# Reading a computed interface: a minibinder against a plant glutathione S-transferase

The target is probable glutathione S-transferase GSTU1, from Zingiberales.

Target sequence: MAEGENKGLVLLDFWVSPFGQRCRIALAEKGVEYEYREENLRDKSPLLLKSNPVHKKIPVLIDHGMPVCESLNIVQYIDEKWPDRAPLLPADPYARAQARFWADLVEKKMYESGTKLWKLKGEAQEEAKKEFIEILKLLEGELGDKKYFGGETFGLVDIALVPFTAWFYSYEACANLSTEKETPKLVPWAKRCRERESVSKSLPDPLKVYEFVCFLKKVYGIE

Starting binder: SNDEEFNAMTLDELFNRMMNAANDVAKMLMPWKKGDKKEQKKIKKEHKDFRKALKKAYKANKGKSKKEQLKAMRKMQRKMVDIFLPDPQ

The two are predicted to dock like this:
């Protein structure tokens, strides 16, 4: 790459995306400077299409012109590139495997199950509500009495999950459920995470997320 | 299911619901794109074009069967999704 304006890091992102928020949190935990670029998902940039031609999705971290795609892959790339700053994975191989297992569960289940809560109605929505609560209860069980999913340290599983807490108000409002009632240990965990500057600066206002969900419901003809 | 509510609506009800939704969606998009005159102009054009297409589909289907009316309105619903916002993931 010729000498240019982007010698360091560029993050292609979308403000409300929990996946992009994971990357912002990880970079902030490492104290790494980067250029944030907000994508218009209605008119994706040529840079995004070039950098992630397979999926054409944000987030994408462009490291000195070399793109890294998929949010949890990006978080782990960040952890490996700056290993001496706020490690996001434990050293013990079993503990690392467990962290990756639970982060993978979040990746496979959380967005899909949460989406059903605002997108579906009636009996299908009630079924989605039960599924969502079951997933949260599995995560609450893994959290147990720990400060963070990584124990005393904030790590990969916390980063994978905490962006979705900004969507909880929307899920609760749309599907008539209470995460506090169903998974009470996740409430103080989410609060502890939000006390971290990396999280508080990266997560959107839940009411702005709700405004966005209301927009989505109108576009999809749900309301 | 989700389809039962849609299938129960008359052509007039579906038309009015989609027209109102398109107006609301365009209104909600404008503040999010403040300072981007090109995007705002695009949104205004897309909104106008969708309203015209919806009116045309409505008029063309007033005398048709319920099944044909639903098919036409589902096509318009898919167009609204395609035009205004894909899934944010």
């Amino acid at each position: 790459m010729a000498e240019g304006e982007n010698k360091g890091l560029v993050l292609l992102d979308f403000w409300v995306s929990p996946f992009g928020q994971r990357c912002r949190i990880a970079l902030a935990e490492k104290g790494v400077e980067y250029e944030y670029r907000e994508e218009n998902l209605r008119d994706k940039s040529p840079l995004l299409l070039k950098s992630n031609p397979v999926h054409k999705k944000i987030p994408v971290l462009i490291d000195h012109g070399m793109p890294v795609c998929e949010s949890l892959n990006i978080v782990q790339y960040i952890d490996e590139k700056w290993p001496d700053r706020a490690p996001l994975l434990p050293a013990d191989p079993y503990a690392r495997a467990q962290a990756r297992f639970w982060a993978d569960l979040v990746e496979k289940k959380m967005y899909e199950s949460g989406t059903k809560l605002w997108k579906l109605k009636g009996e299908a929505q009630e079924e989605a509500k039960k599924e969502f609560i079951e997933i949260l209860k599995l995560l609450e069980g893994e959290l147990g009495d720990k400060k963070y999913f990584g124990g005393e340290t904030f790590g990969l599983v916390d980063i994978a999950l905490v962006p979705f807490t900004a969507w909880f108000y929307s899920y609760e409002a749309c599907a008539n459920l209470s995460t506090e009632k169903e998974t009470p240990k996740l409430v103080p965990w989410a609060k502890r995470c939000r006390e971290r500057e990396s999280v508080s600066k990266s997560l959107p206002d839940p009411l702005k997320v709700y405004e966005f969900v209301c927009f989505l419901k109108k576009v999809y003809g749900i309301e | 299911s989700n389809d039962e509510e849609f299938n129960a609506m008359t052509l007039d009800e579906l038309f009015n619901r989609m027209m109102n939704a398109a107006n609301d969606v365009a209104k909600m998009l404008m503040p999010w794109k403040k300072g981007d005159k090109k995007e705002q102009k695009k949104i205004k054009k897309e909104h106008k074009d969708f309203r015209k297409a919806l009116k045309k589909a409505y008029k063309a289907n007033k005398g048709k069967s319920k099944k044909e009316q639903l098919k036409a309105m589902r096509k318009m619903q898919r167009k609204m999704v395609d035009i205004f916002l894909p899934d944010p993931q």

Plausible as they may seem, the structures and binding effects described here are all computed; none has been measured.

## Helix 1 and residue 31 of helix 2

What happens if N2->F and P31->R enter the starting design together? N2 sits in the binder's helix 1, where its side chain hydrogen-bonds to the backbone of the target's K119 and K121. P31, in helix 2, has no steady contact with the target.

The pair is predicted to be helpful, and it is carried forward as the best design so far. F2 gives up the hydrogen bonds and rests against the target's G221 and I222, while R31 forms a salt bridge with the target's E211. Elsewhere, the binder's K42 gains a salt bridge with the target's D43. The new opposite-charge pairs may account for some of the gain, but the two mutations arrive together, so neither can claim it.

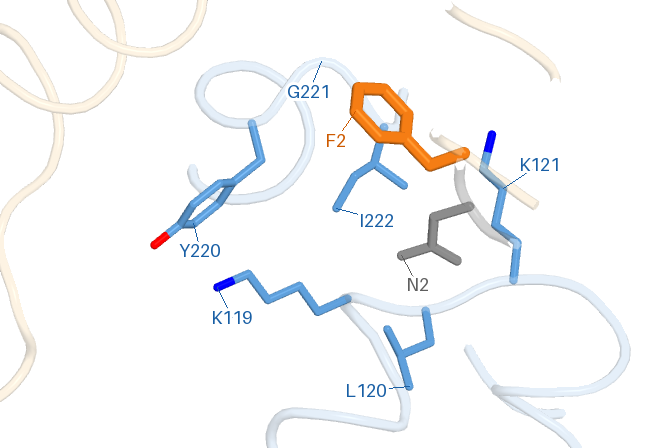
Close-up of N2->F with the target's K119, L120, K121, Y220, G221 and I222; the old side chain is gray, the new one orange and the target's residues blue. Each close-up shows one of several predicted models, with close polar atoms joined by dashes; a bond that most other predictions lack is treated as absent in the text.

## The faces of helices 2, 3 and 4

Can M28->L in helix 2 and Q77->M in helix 4 be made in the same round? M28 touches the target's F215 and K218. The side chain of Q77 hydrogen-bonds to the backbone of the target's V219 and Y220.

By the score, this version is inferior by a wide margin, and the best design so far stays as it was. The model does not settle on a reliable placement, so the new contacts are unknown. One likely factor is that methionine's side chain cannot replace glutamine's hydrogen bonds, though the round does not separate the two mutations.

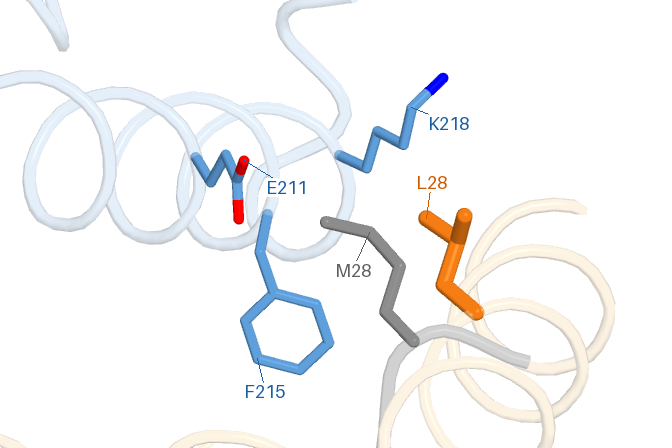
Close-up of M28->L with the target's E211, F215 and K218.

Does helix 3 need its acid at position 39, or will E39->V serve? E39 hydrogen-bonds to the target's N40 and forms a salt bridge with the target's R42, although it also lies near the like-charged D43.

The modelled interface deteriorates, and the mutation is dropped. V39 still touches N40, but the salt bridge is gone. Valine carries no charge to offer R42, which probably outweighs any relief from moving a negative charge away from D43.

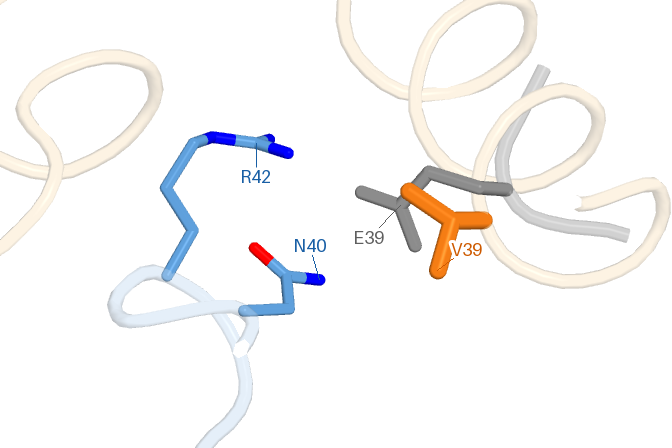
Close-up of E39->V with the target's N40 and R42.

If a small oily residue works at position 25, would a longer one work better? The mutation is V25->M in helix 2, where V25 nestles against the target's F215, K218 and V219.

It is predicted to be severely damaging, so V25 remains. No trustworthy pose comes out of the model, and the fate of the contacts cannot be read. Since methionine is also oily, its greater length is the likelier problem.

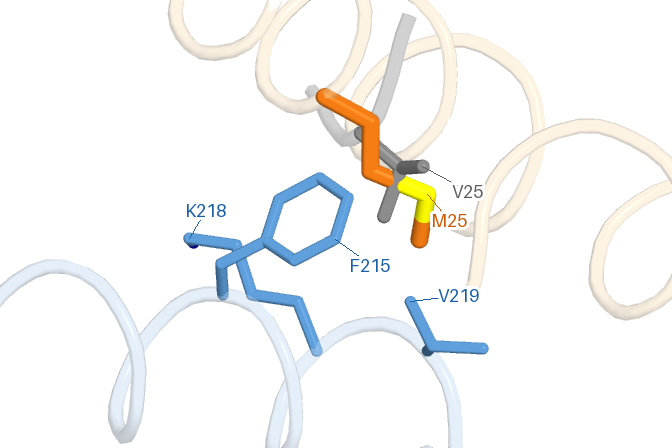
Close-up of V25->M with the target's F215, K218 and V219.

What about a residue that touches nothing? K33, also in helix 2, has no steady target contact, and the mutation is K33->A.

This version is superior by the score and becomes the best design so far. Yet A33 makes no steady contact either, so the listed contacts do not explain the gain.

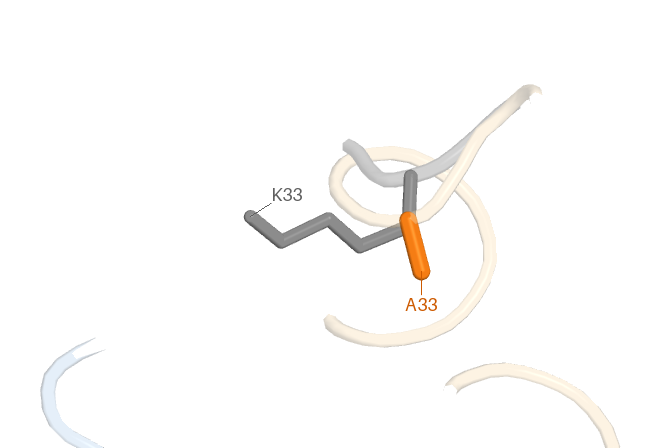
Close-up of K33->A, with no target residue near enough to be drawn.

Must the oily residue at position 84 be aromatic? F84, in helix 4, lies against the target's V219, and F84->L keeps the oily character while removing the ring.

The change is predicted to be harmful, and strongly so; F84 stays. The modelled placement is too uncertain to show what L84 touches. Leucine is smaller and lacks the flat aromatic face, so it may cover V219 less well.

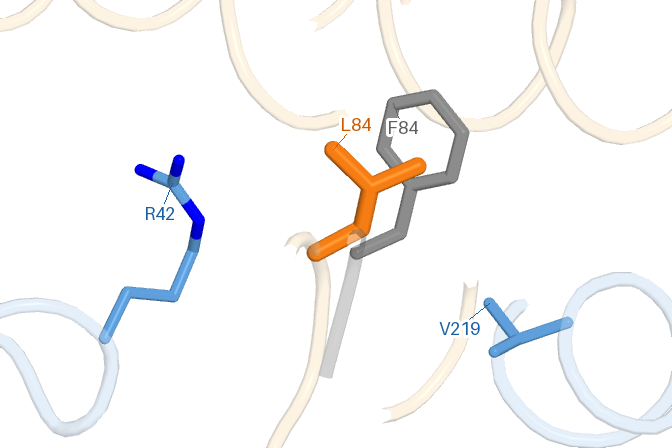
Close-up of F84->L with the target's R42 and V219.

## Charged positions on helices 2 and 3

Can two arginines in helix 2 be replaced at once, by R17->L and R31->Y? The side chain of R17 hydrogen-bonds to the backbone of the target's G221, I222 and E223, and R31 holds its salt bridge with E211.

The modelled interface deteriorates sharply, and both arginines are kept. Neither L17 nor Y31 finds a steady contact. The binder's M80 also loses touch with V219, while the backbone of P88 gains a hydrogen bond to the target's S17. Leucine cannot hydrogen-bond through its side chain and tyrosine has no positive charge for E211, so both losses may matter; their shares remain unknown.

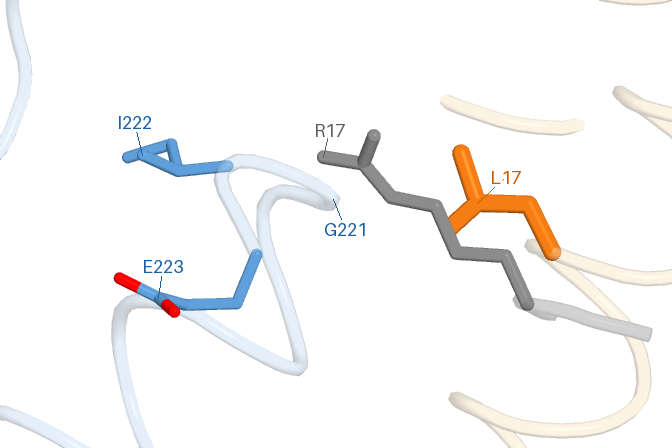
Close-up of R17->L with the target's G221, I222 and E223.

Suppose instead that R17->P is joined by E46->G in helix 3. R17 has the same backbone hydrogen bonds as before, and E46 forms a salt bridge with the target's R42.

Again the result is far inferior by the score, and the best design so far is unchanged. P17 and G46 make no steady contact, and the binder's L29 no longer reaches R42. Neither new side chain can supply the charge or hydrogen bonds of the old one, which is a plausible cause, but the blame cannot be divided.

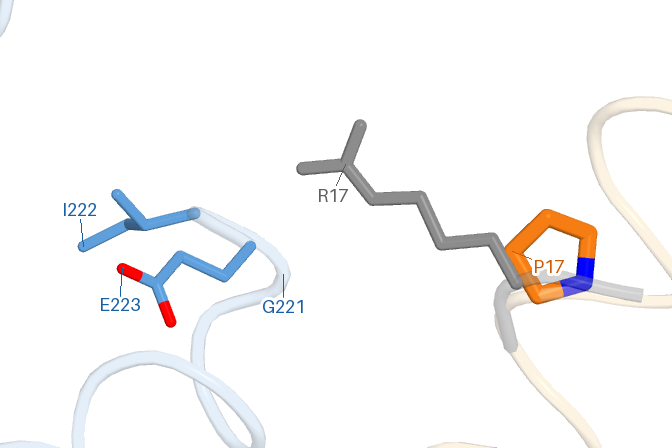
Close-up of R17->P with the target's G221, I222 and E223.

## Leucine 29 and the C-terminal loop

Will a polar side chain do at position 29 of helix 2? L29 touches the target's R42 and F215, and the mutation is L29->Q.

It is predicted to be very damaging, and L29 is retained. Q29 still meets F215 but loses R42. Nearby, the binder's M28 picks up K218, while M80 lets go of V219. Glutamine is polar, so it is probably a poorer partner for the oily ring of F215 even where contact survives.

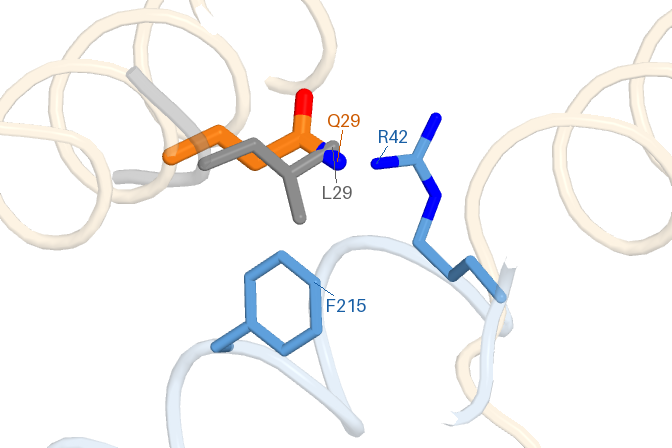
Close-up of L29->Q with the target's R42 and F215.

Would a larger, oily residue suit that place better? This round pairs L29->F with Q89->Y. L29 has the contacts just described; Q89, in the loop that ends the binder, comes only lightly near the target's K44 and K57.

The combination fares far worse in the prediction and is not carried forward. With no dependable pose, neither aromatic ring can be assigned a contact. Phenylalanine's extra bulk may be hard to fit at position 29, but Q89->Y could equally be responsible.

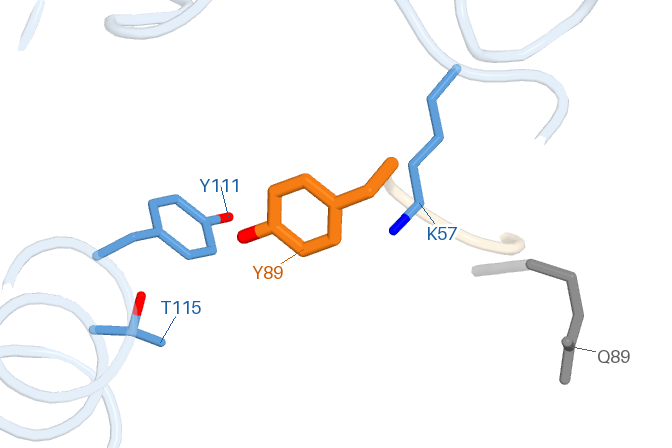
Close-up of Q89->Y, laid onto the earlier design's pose, with the target's K57, Y111 and T115.

## Helix 2 again, with its neighbors

Can a side chain that is still able to hydrogen-bond stand in for R17? Here R17->Y is made alone, against the same hydrogen bonds to the backbone of G221, I222 and E223.

The mutation is predicted to be harmful by a large margin, and R17 stays. The model gives no firm position for Y17. Tyrosine lacks arginine's long, flexible, charged chain, which may be what this spot uses.

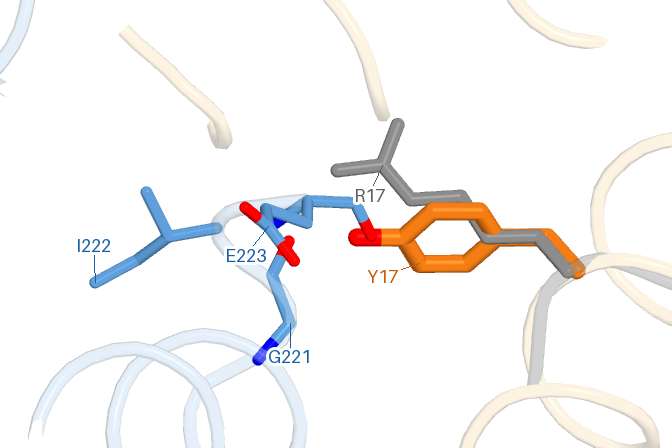
Close-up of R17->Y, laid onto the earlier design's pose, with the target's G221, I222 and E223.

What if two oily positions turn hydrophilic, through V25->Q in helix 2 and M80->K in helix 4? V25 lies against F215, K218 and V219; M80 touches V219 as well.

By a wide margin, the modelled interface deteriorates, and neither mutation is kept. The new contacts cannot be trusted. A polar and a charged side chain are probably poor company for F215 and V219, though the round does not show which one costs more.

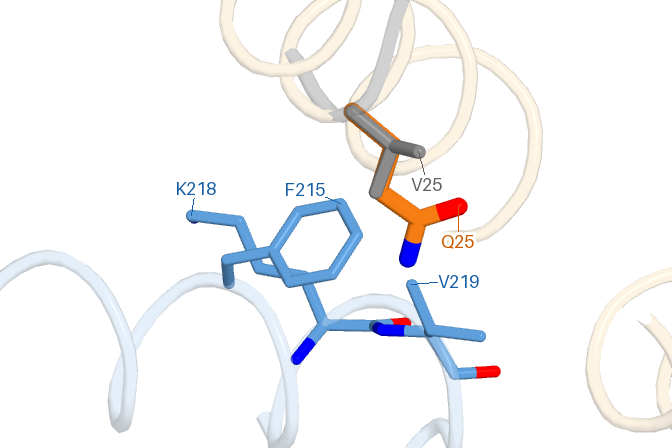
Close-up of V25->Q, laid onto the earlier design's pose, with the target's F215, K218 and V219.

Could an acid in the loop exploit the target's R42? P86->D is tried with V25->H. P86 touches R42, while V25 keeps its three familiar neighbors.

The pair is far inferior by the score and goes no further. Opposite charges could in principle attract D86 to R42, but the pose is too unsure to show whether they meet. Histidine is larger and more polar than valine, a likely handicap at position 25; the effect of D86 stays hidden behind it.

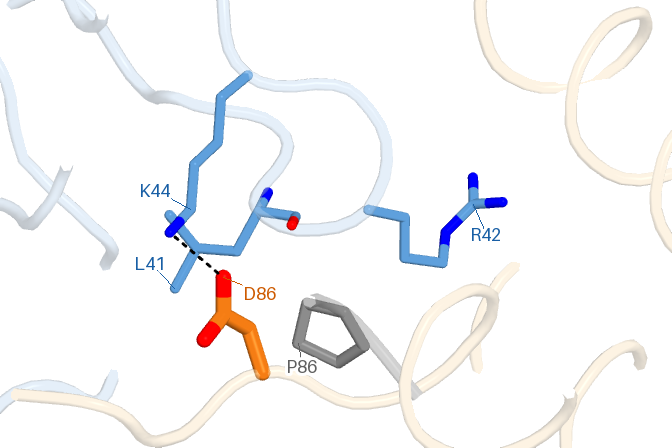
Close-up of P86->D with the target's L41, R42 and K44.

## Tryptophan 32, the loop and the return to position 2

Does position 32 need its large ring? W32, in helix 2, spans the target's F212 and F215, and W32->M offers a flexible oily chain instead.

The mutation is predicted to be disadvantageous, though less severely than many changes on this helix, and W32 remains. M32 keeps F215 but loses F212. Methionine is smaller and not aromatic, so it probably covers less of this phenylalanine pair.

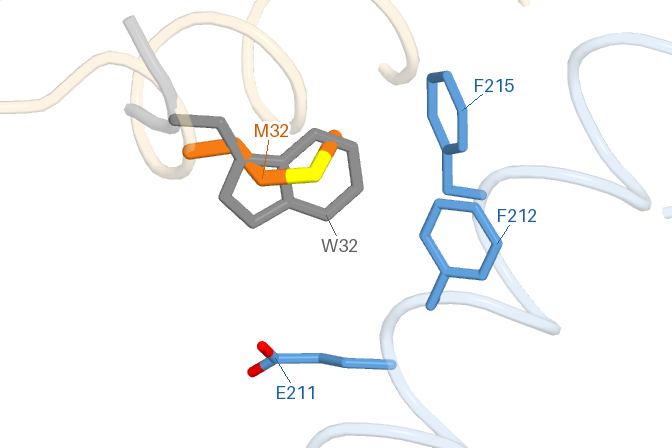
Close-up of W32->M with the target's E211, F212 and F215.

What if position 2 goes back to its original residue while the loop becomes bulkier? The mutations are F2->N and P86->I. F2 rests on G221 and I222, and P86 touches only R42.

Together they are predicted to be highly advantageous, and the result becomes the best design so far. N2 hydrogen-bonds to the backbone of K119. I86 reaches F14, L41, R42, F212 and F215. The binder's A21 now touches K218, and P88 meets F212 while its backbone hydrogen-bonds to S17. Isoleucine's larger oily side chain may suit the target's oily residues here, but the return of N2 could share the credit.

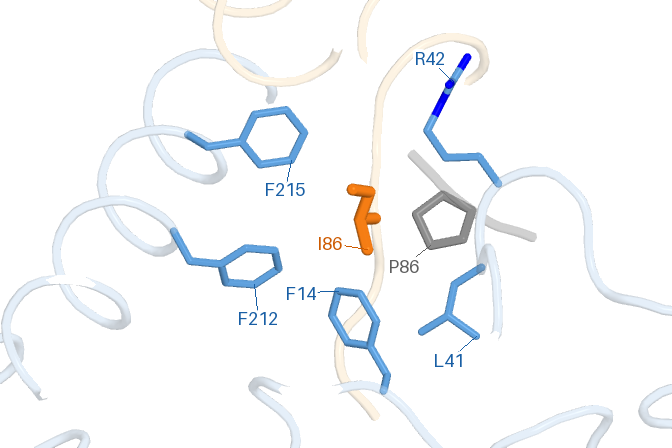
Close-up of P86->I, with the old binder laid onto the new pose, and the target's F14, L41, R42, F212 and F215.

That last design is the best overall, with a confident predicted interface, and is computed to be far better than the start. It differs from the start by P31->R, K33->A and P86->I.

Final binder: SNDEEFNAMTLDELFNRMMNAANDVAKMLMRWAKGDKKEQKKIKKEHKDFRKALKKAYKANKGKSKKEQLKAMRKMQRKMVDIFLIDPQ

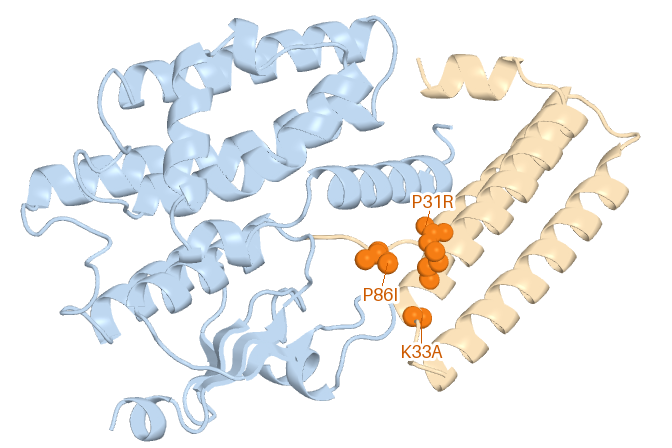
The whole final complex, target pale blue and binder pale orange, with the side chains that differ from the start as orange spheres.

## What this target wants from a binder

The predictions favor an oily center on helix 2, facing the target's F212, F215 and V219. Position 25 wants a compact oily residue: valine outperforms methionine in a clean comparison, and the versions with glutamine or histidine also fail to improve, though each has a partner mutation. Position 29 favors leucine over glutamine; phenylalanine is less certain because it came with Q89->Y. Position 32 favors the broad ring of tryptophan, and position 84 on helix 4 favors phenylalanine over leucine.

Around this center, charge and hydrogen bonding matter. An acid at position 39 suits the target's R42, and E46 meets the same residue, although its value is not isolated. Arginine at position 17 is best kept: tyrosine alone is predicted to be much worse, and leucine and proline do poorly in pairs.

Other lessons are looser. Isoleucine at position 86 looks promising beside N2, but the two are untested apart. Position 2 appears in improved designs as both phenylalanine and asparagine, so its preference is open. R31 has a charge partner in E211, but its own contribution is unproven. Alanine at position 33 helps in the prediction for reasons the contacts do not reveal.

What the predictions advise against is lengthening V25, making L29 polar, trimming the rings at 32 and 84, or removing the charges at 17 and 39.